The target is a DUF4272 domain-containing protein from the Terrabacteria group.

Target sequence: MIASTQTRLKQHGLEVESLPEVEEIFPIQFREPIELARRTLALHALLGVIFHPQPKEVSEWLSAENFLHELTDRERWAFSITELPEEEMLWKQAAMQTNLLTWRAESLYVLLWASGEISSLLGPDERMEGSLIAECLPALGEPVQPFIQKAEMRPRREILAELHYYFVLNHIAEEIYEQSGESIDGLEPMVVGERLYALHWIACAGQSKWDADEE

Starting minibinder: RFRRDGDISELIRRLKADPDNEVFAALYELVEKLAENKDNFTAEDVAELRELLPKSAEEFGFDNYFE

The two are predicted to dock like this:
């Protein structure tokens, strides 16, 4: 998969002569498919709170499904806006739409790909959109258990190939920015970072916990 | 290893990556205004939020996300 990563980096104008194997970089330990499904649903609901015109309906849905305890502390904080007076809730919703939480959509996109719901990922030069994933996910008010029960995962080698590529790409992008203040043309750092975060969480279970680096 | 921090420089980078997005710019200014002093909430600010939030959802492709 080193050669695959080198080939894909050339598409961004990047030449790399020597790379470590993914197993030399990361302590590989895969999550179970059911963990992917649960994390996917949590992010799906988070995006609902961020974007839905009636975000309290999303919170009530997860409560009815007994799913609220699957949320991280940061996600529970985001959901707490549904208990605020409307004007404050709208302001907090806007704050989430203008901050880093919205980029969780790229992590959700990777989780759906890794679980086999999506056949291929867009390149790191393209943002995902809700329309790419909406049909793969429960609608508001639908039971979540069928989605969890069908949980699957793509071949591990495919996930590792993406992890290797996104890690190296992110590393090079950070070095270029540190050296020159510039970015790589066509790349969105938040797209790269969020996809890498999800890939790492999937493949490195012993070294990762969702939102654990929150301070 | 991986940075996920809410970083002011990341927020600024987002604005620079999409400087022509009028909806995002208007939301950001409202968010900043209200973050400075919650007592600055006016009926006009709330009306503007109600107008901008659906447009923002459309900009991210989430306007019909749940149906």
């Amino acid at each position: 998969m080193i050669a695959s990563t080198q080939t894909r980096l050339k598409q961004h104008g990047l030449e790399v002569e020597s790379l470590p194997e993914v197993e030399e970089i990361f302590p590989i330990q895969f999550r179970e498919p059911i963990e992917l499904a649960r994390r996917t649903l949590a992010l799906h609901a988070l995006l609902g709170v961020i974007f839905h015109p009636q975000p309290k309906e999303v919170s009530e849905w997860l409560s009815a499904e007994n799913f609220l305890h699957e949320l991280t502390d940061r996600e529970r904080w985001a959901f707490s806006i549904t208990e605020l007076p409307e004007e404050e809730m709208l302001w907090k919703q806007a704050a989430m739409q203008t901050n880093l939480l919205t980029w969780r959509a790229e992590s959700l996109y990777v989780l759906l790909w890794a679980s086999g719901e999506i056949s291929s990922l867009l390149g790191p030069d393209e943002r995902m959109e809700g329309s790419l994933i909406a049909e793969c996910l429960p609608a508001l008010g639908e039971p979540v258990q069928p989605f969890i029960q069908k949980a699957e995962m793509r071949p591990r080698r495919e996930i590792l190939a993406e992890l290797h590529y996104y890690f190296v790409l992110n590393h090079i992008a950070e070095e270029i920015y540190e050296q020159s203040g510039e970015s790589i043309d066509g790349l969105e750092p938040m797209v790269v970072g969020e996809r890498l975060y999800a890939l790492h969480w999937i493949a490195c279970a012993g070294q990762s916990k969702w939102d654990a680096d929150e301070e | 290893r991986f940075r996920r921090d809410g970083d002011i420089s990341e927020l600024i980078r987002r604005l620079k990556a999409d400087p022509d997005n009028e909806v995002f710019a208007a939301l950001y200014e409202l968010v900043e205004k209200l973050a400075e002093n919650k007592d600055n909430f006016t009926a006009e600010d709330v009306a503007e939020l109600r107008e901008l939030l659906p447009k923002s959802a459309e900009e991210f492709g989430f306007d019909n996300y749940f149906e």

All structures and binding effects described here are computed predictions, not experimental findings.

What does Phe2Lys/Leu11Gln do to the starting binder? Its Phe2 rests against target Phe26, Phe167, Leu196 and His200, while Leu11, in the first helix, grazes target Thr98.

Prediction: The pair is advantageous and becomes the best design so far. The binder shifts, Lys2 makes no lasting contact, and Gln11 meets target Trp103 and Met190. The new placement may outweigh the lost aromatic contact.

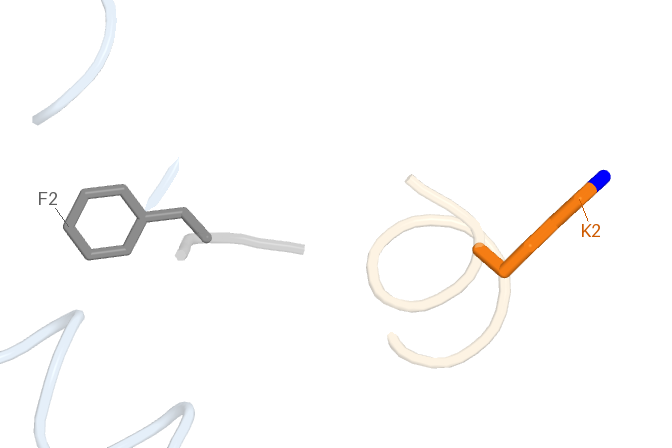
Phe2Lys with the old binder overlaid on the new pose, old side chain gray and new orange; target residues, blue in close-ups, are too distant to appear. Dashes in these pictures mark polar contacts in a single prediction; a bond that most other predictions lack is treated as absent in the text.

How does Gly6Arg/Phe41Tyr/Phe62Asn compare with that design? Gly6 skims target Tyr177, Phe41 lies on target Glu87 and Trp91, and Phe62 covers target Leu47, Phe51 and Gly130.

Prediction: A large loss. Tyr41 leaves target Trp91, Asn62 keeps only target Phe51, and Arg6 finds no partner. A small polar residue probably suits the greasy patch at 62 poorly, though position 41 may share the blame.

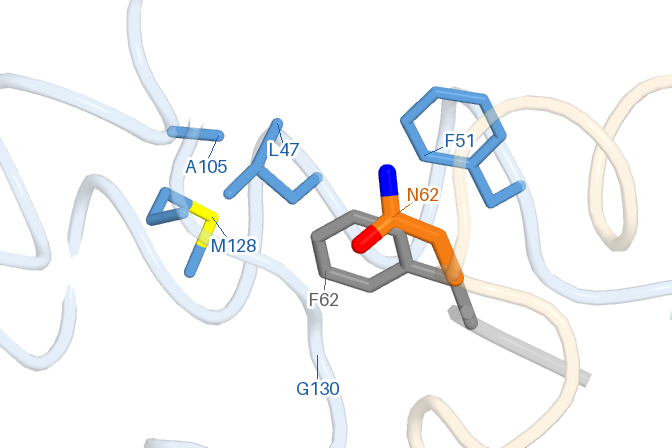
Phe62Asn beside target Leu47, Phe51 and Gly130.

What about Ile8Met/Arg50Leu/Ala57Gly? Ile8 touches target Leu100. In the third helix, Arg50 forms a salt bridge with target Glu86 and leans on Leu90, while Ala57 meets target Phe51.

Prediction: The mutant is severely damaging, with no reliable binding pose. Leucine cannot form the salt bridge and glycine tends to loosen helices, so either could contribute.

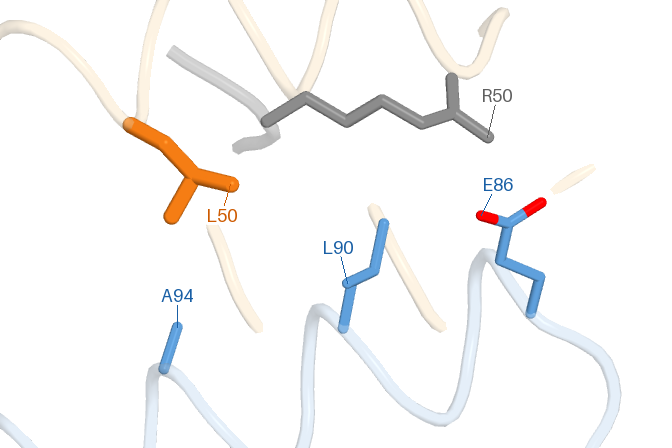
Arg50Leu overlaid on the earlier pose, with target Glu86, Leu90 and Ala94.

What happens with Arg1Asn/Ile8Thr/Leu53Ile? Arg1 brushes target Asp213, Ile8 contacts target Leu100, and Leu53 sits on target Leu90 and Ala94.

Prediction: These mutations are tolerated but not kept. Ile53 preserves leucine's contacts, while Asn1 and Thr8 have no steady partners, suggesting that Arg1 and Ile8 contribute little.

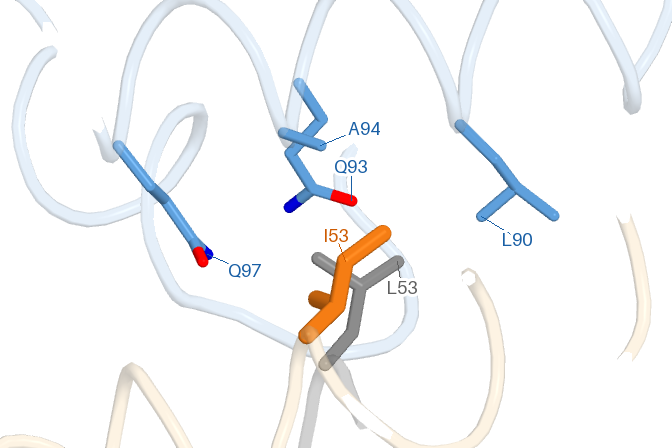
Leu53Ile among target Leu90, Gln93, Ala94 and Gln97.

How does Leu15Asp/Val46His/Leu53Val fare? Leu15 just reaches target Arg127, Val46 rests on target Glu87, and Leu53 on target Leu90 and Ala94.

Prediction: The combination is deleterious. Asp15 gains a salt bridge to target Arg127, and His46 and Val53 keep the old partners. However, binder Val31 and Lys38 lose their hold on target Trp91, which may cost more than the charge pair returns.

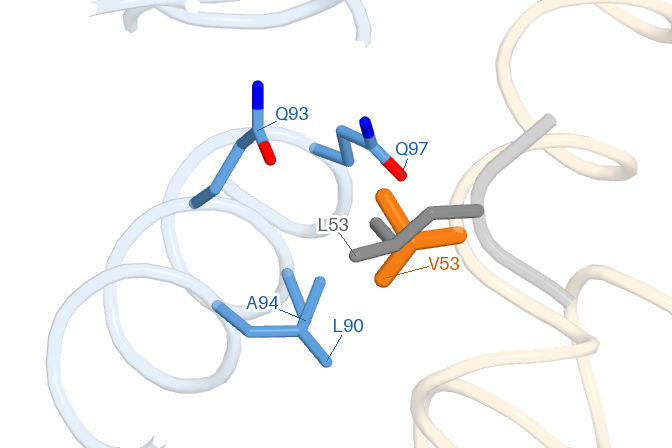
Leu53Val facing target Leu90 and Ala94.

And Leu34Phe/Arg50Lys/Leu53Trp? Leu34 lies against target Trp91, Arg50 pairs with target Glu86, and Leu53 contacts target Leu90 and Ala94.

Prediction: A heavy loss, leaving no credible pose. The larger rings may crowd the target helix, and lysine may not reproduce arginine's reach.

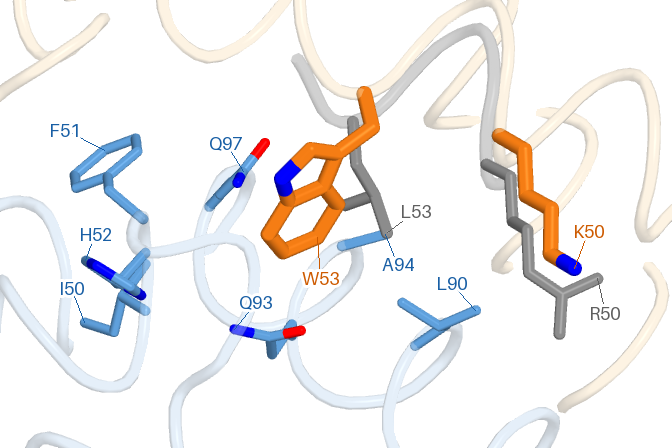
Leu53Trp and Arg50Lys with target Phe51, Leu90, Gln93 and Ala94.

What follows from Phe41Tyr/Tyr65Gln/Phe66Gln? Phe41 touches target Glu87 and Trp91. In the binder's tail, Tyr65 hydrogen-bonds to target His44 and contacts Ile133, Ala134 and Leu137. Phe66 nestles among target His44, Gly48, His52, Trp61 and Leu140.

Prediction: The result is strongly deleterious. Neither glutamine holds the target, the binder moves, and Tyr41 retains only target Trp91. The tail's rings probably act as an anchor that flexible polar side chains cannot replace.

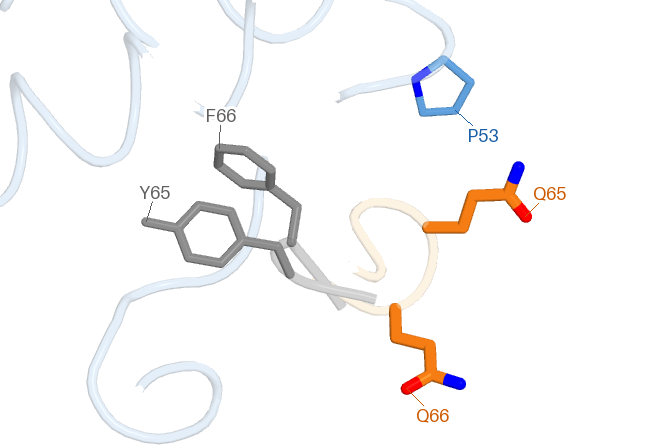
Phe66Gln and Tyr65Gln near target Pro53, with the old binder overlaid on the new pose.

What does Gln11Tyr/Leu27Phe bring? Gln11 contacts target Trp103 and Met190, and Leu27, in the second helix, contacts target Ala94 and Thr98.

Prediction: A loss. Tyr11 trades target Met190 for a hydrogen bond to Arg127, and Phe27 adds target Gln97. Elsewhere, binder Lys38 leaves target Trp91 and binder Phe66 loses its backbone bond to target Leu140, so the added bulk may disturb the wider fit.

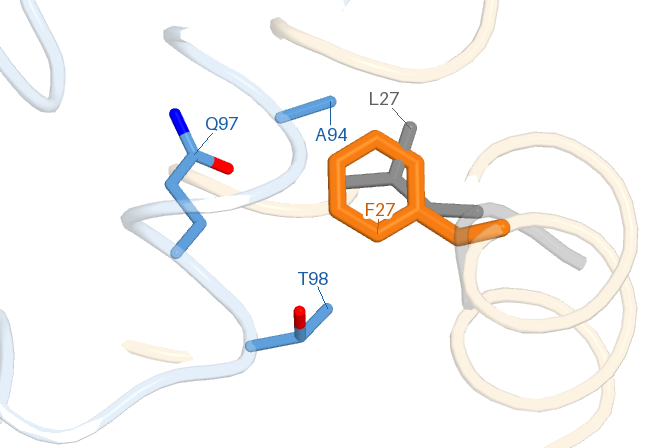
Leu27Phe against target Ala94, Gln97 and Thr98.

How about Asp7Trp/Ile12Asn/Leu53Met? Asp7 and Ile12 make only glancing contact with target Tyr177 and Thr98, respectively, while Leu53 rests on target Leu90 and Ala94.

Prediction: The mutant is neutral and is set aside. Trp7 spreads over a patch including target Tyr177, Pro189 and Val192 and hydrogen-bonds to Asn170, while Met53 adds target Gln93. Losses elsewhere, including binder Ser56's hydrogen bond to target Gln97, may cancel the benefit.

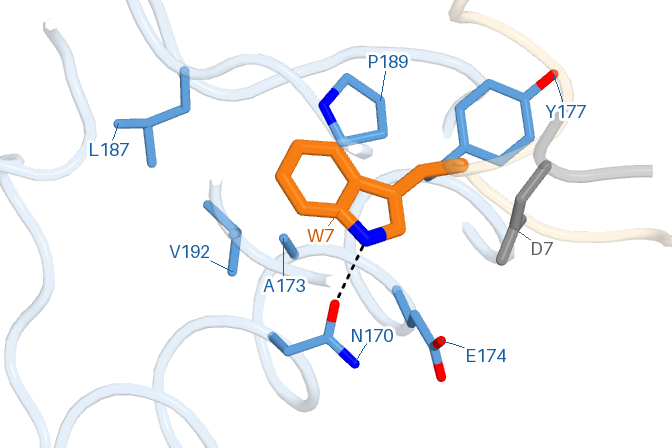
Asp7Trp with target Asn170, Tyr177, Pro189 and Val192, the old binder overlaid on the new pose.

What comes of Phe41Leu/Leu53Met/Ser56Ala? Phe41 lies on target Glu87 and Trp91, Leu53 on target Leu90 and Ala94, and Ser56 hydrogen-bonds to target Gln97.

Prediction: This set is damaging. Leu41 no longer reaches target Trp91, and Ala56 cannot make the hydrogen bond. Met53 and the loss of that bond both featured in the previous, neutral mutant, which casts suspicion on Leu41.

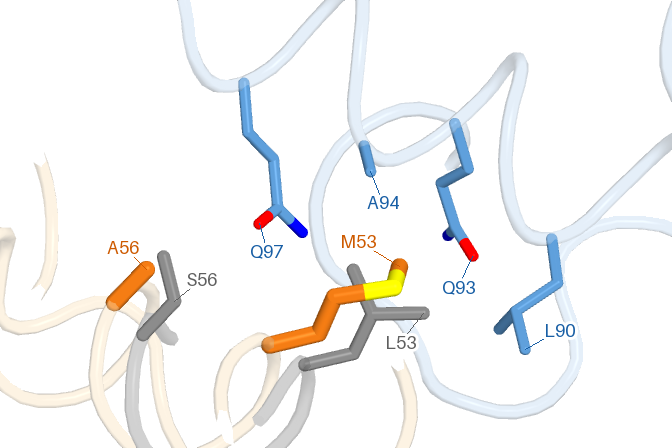
Leu53Met and Ser56Ala opposite target Leu90, Gln93, Ala94 and Gln97.

What is the effect of Arg50Thr/Tyr65Ala? Arg50 supplies the salt bridge to target Glu86, and Tyr65 spans target His44, Ile133, Ala134 and Leu137.

Prediction: A loss. Both short replacements only graze the target. The salt bridge, the hydrogen bond and the ring's packing vanish together, so their individual worth is unclear.

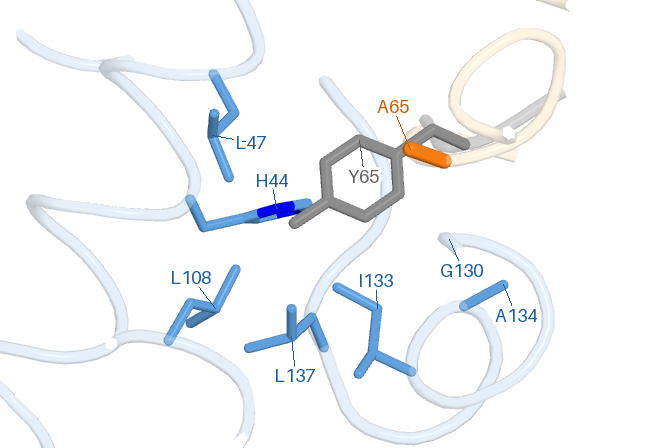
Tyr65Ala near target His44, Ile133, Ala134 and Leu137.

Where does Leu15Phe/Pro54Ala lead? Leu15 lightly touches target Arg127, and Pro54 has no stable target contact.

Prediction: The pair is tolerated, without being adopted. Phe15 settles against target Trp103 and Ala54 stays unengaged. Binder Ile8 and Leu27 give up contacts, perhaps offsetting the new aromatic pairing.

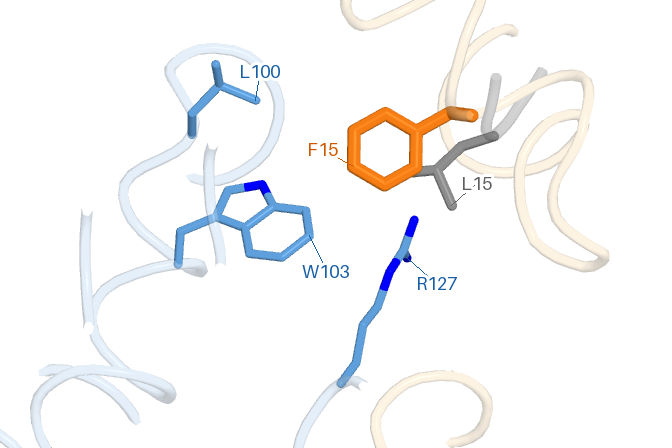
Leu15Phe with target Leu100, Trp103 and Arg127.

What does Arg1Leu/Lys38Val do? Arg1 skims target Asp213, and Lys38 lies along target Trp91.

Prediction: No real change, so the best design so far stands. Leu1 reaches target Leu196 and His200 without evident benefit. Val38 still touches target Trp91, suggesting that this contact needs hydrocarbon more than charge.

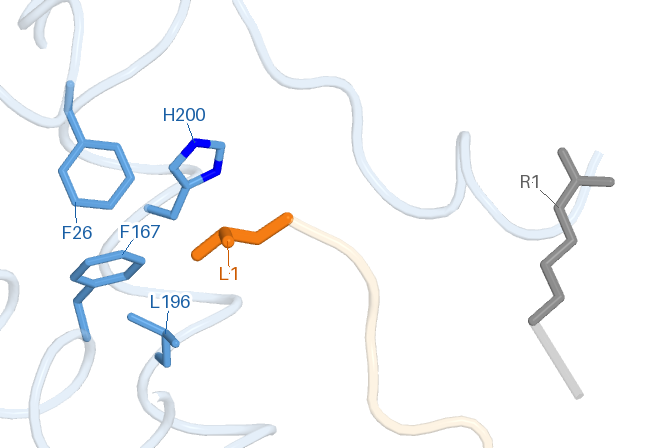
Arg1Leu near target Phe26, Phe167, Leu196 and His200, with the old binder overlaid on the new pose.

How does Phe41Tyr/Tyr65Leu perform? Phe41 contacts target Glu87 and Trp91, while Tyr65 both packs against and hydrogen-bonds to target His44.

Prediction: It is highly damaging, and no dependable pose emerges. Leucine lacks tyrosine's ring and hydroxyl. Yet the mutant with alanine there suffered less, and every mutant containing Tyr41 is a large predicted loss. An added hydroxyl at 41 is therefore suspect, although it is never tested alone.

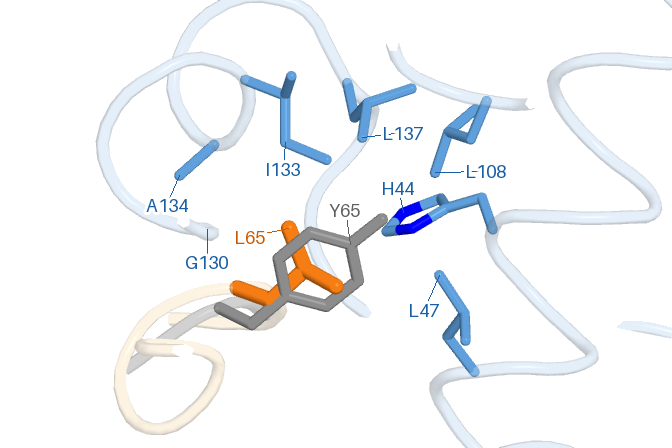
Tyr65Leu beside target His44, Leu47, Ile133 and Leu137.

What about Lys38Tyr/Leu53Asn? Lys38 rests on target Trp91, and Leu53 on target Leu90 and Ala94.

Prediction: The outcome is neutral, and neither mutation is kept. Tyr38 stays on target Trp91 and hydrogen-bonds to Glu88. Asn53 hydrogen-bonds to target Gln93 and the Leu90 backbone, plausibly compensating for reduced nonpolar packing.

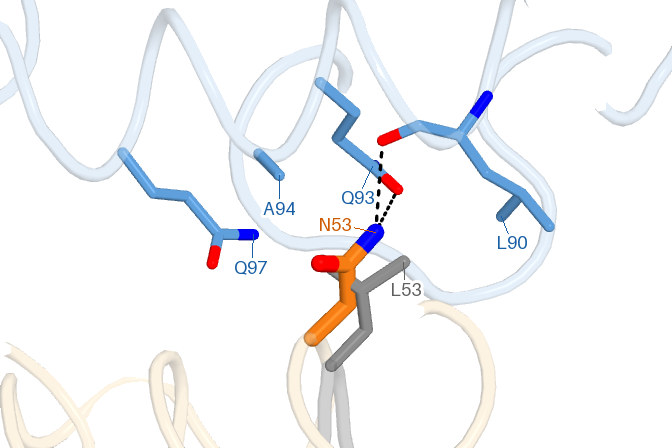
Leu53Asn among target Leu90, Gln93, Ala94 and Gln97.

What happens with Gln11Leu/Phe60Trp/Phe62Leu? Gln11 meets target Trp103 and Met190, Phe60 meets target Phe51 and Thr102, and Phe62 covers target Leu47, Phe51 and Gly130.

Prediction: All three together are tolerated but go no further. Leu11 moves to target Asn99 and Leu100. Trp60 adds target Trp103 and a hydrogen bond to the Gln97 backbone, while Leu62 keeps only target Phe51. Gains and losses may roughly balance.

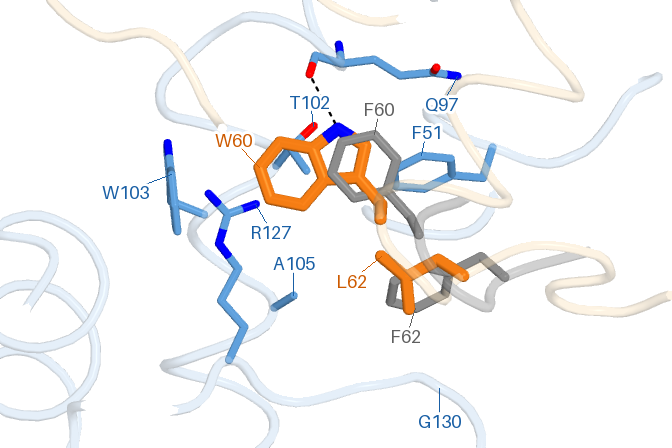
Phe60Trp and Phe62Leu with target Phe51, Gln97, Thr102 and Trp103.

And Ser9Glu/Gln11Leu? Ser9 has no regular target partner, whereas Gln11 touches target Trp103 and Met190.

Prediction: Neutral, so neither is retained. Glu9 stays free and Leu11 keeps target Trp103. Restoring the original leucine costs little here, suggesting that Gln11 alone does not explain the first mutant's predicted gain.

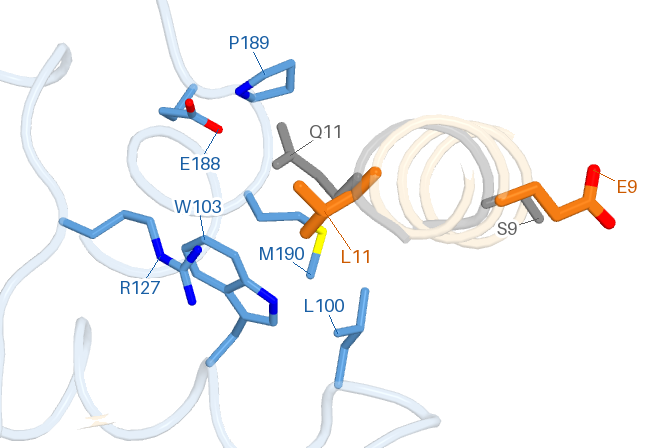
Gln11Leu and Ser9Glu near target Leu100, Trp103 and Met190.

What does Arg1Ser/Asp5Tyr/Phe62Leu yield? Arg1 brushes target Asp213, Asp5 has no steady contact, and Phe62 sits on target Leu47, Phe51 and Gly130.

Prediction: The mutant is beneficial and becomes the best design so far. Leu62 keeps target Leu47 and Phe51, Tyr5 grazes target Arg104, and Ser1 is unengaged. Binder Glu10 now hydrogen-bonds to target Tyr177, and binder Ile12 reaches target Leu100. A better-seated first helix may be responsible, but no single mutation can be credited.

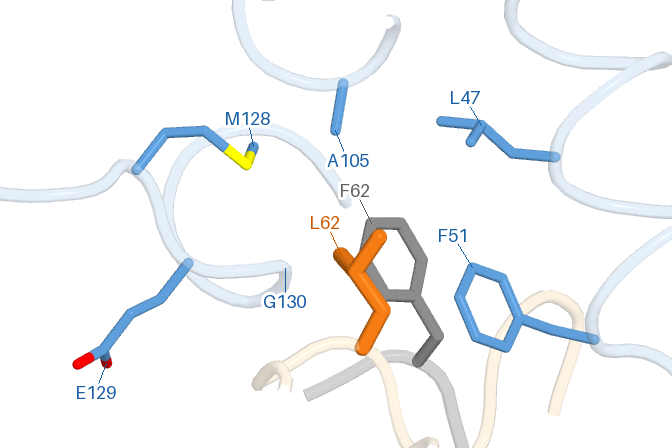
Phe62Leu beside target Leu47, Phe51 and Gly130.

This mutant is the overall best, a large predicted gain over the start, with a confidently modelled interface. It carries Arg1Ser/Phe2Lys/Asp5Tyr/Leu11Gln/Phe62Leu.

Final minibinder: SKRRYGDISEQIRRLKADPDNEVFAALYELVEKLAENKDNFTAEDVAELRELLPKSAEEFGLDNYFE

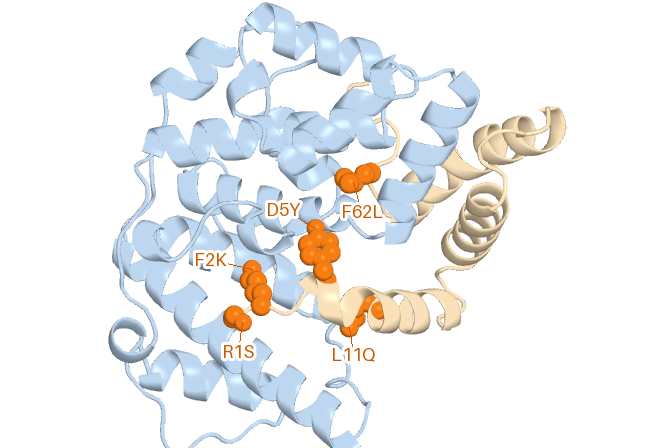
The final complex, with the target pale blue, the binder pale orange and side chains that differ from the start as orange spheres.

The predictions favor a binder that covers the target's Glu86 to Thr98 stretch with mostly nonpolar side chains. Binder Val31, Leu34, Phe41 and Leu49 gather around target Trp91, with Leu27 over target Ala94 and Thr98. Arg50 pairs with target Glu86, and every mutant replacing it is a predicted loss, though always alongside other mutations. Position 53 can take a medium-sized side chain, even a polar one that finds hydrogen bonds.

In the tail, the predictions favor aromatic Tyr65 and Phe66 around target His44, and leucine or phenylalanine at 62 against target Leu47 and Phe51. The amino-terminal end and position 38 are more forgiving, though extra contacts there do not guarantee a predicted gain. The changes to avoid, all judged in combinations, are replacing Phe41, especially with tyrosine, putting polar residues in place of the tail's rings, and adding bulky aromatics at 27, 34 or 53.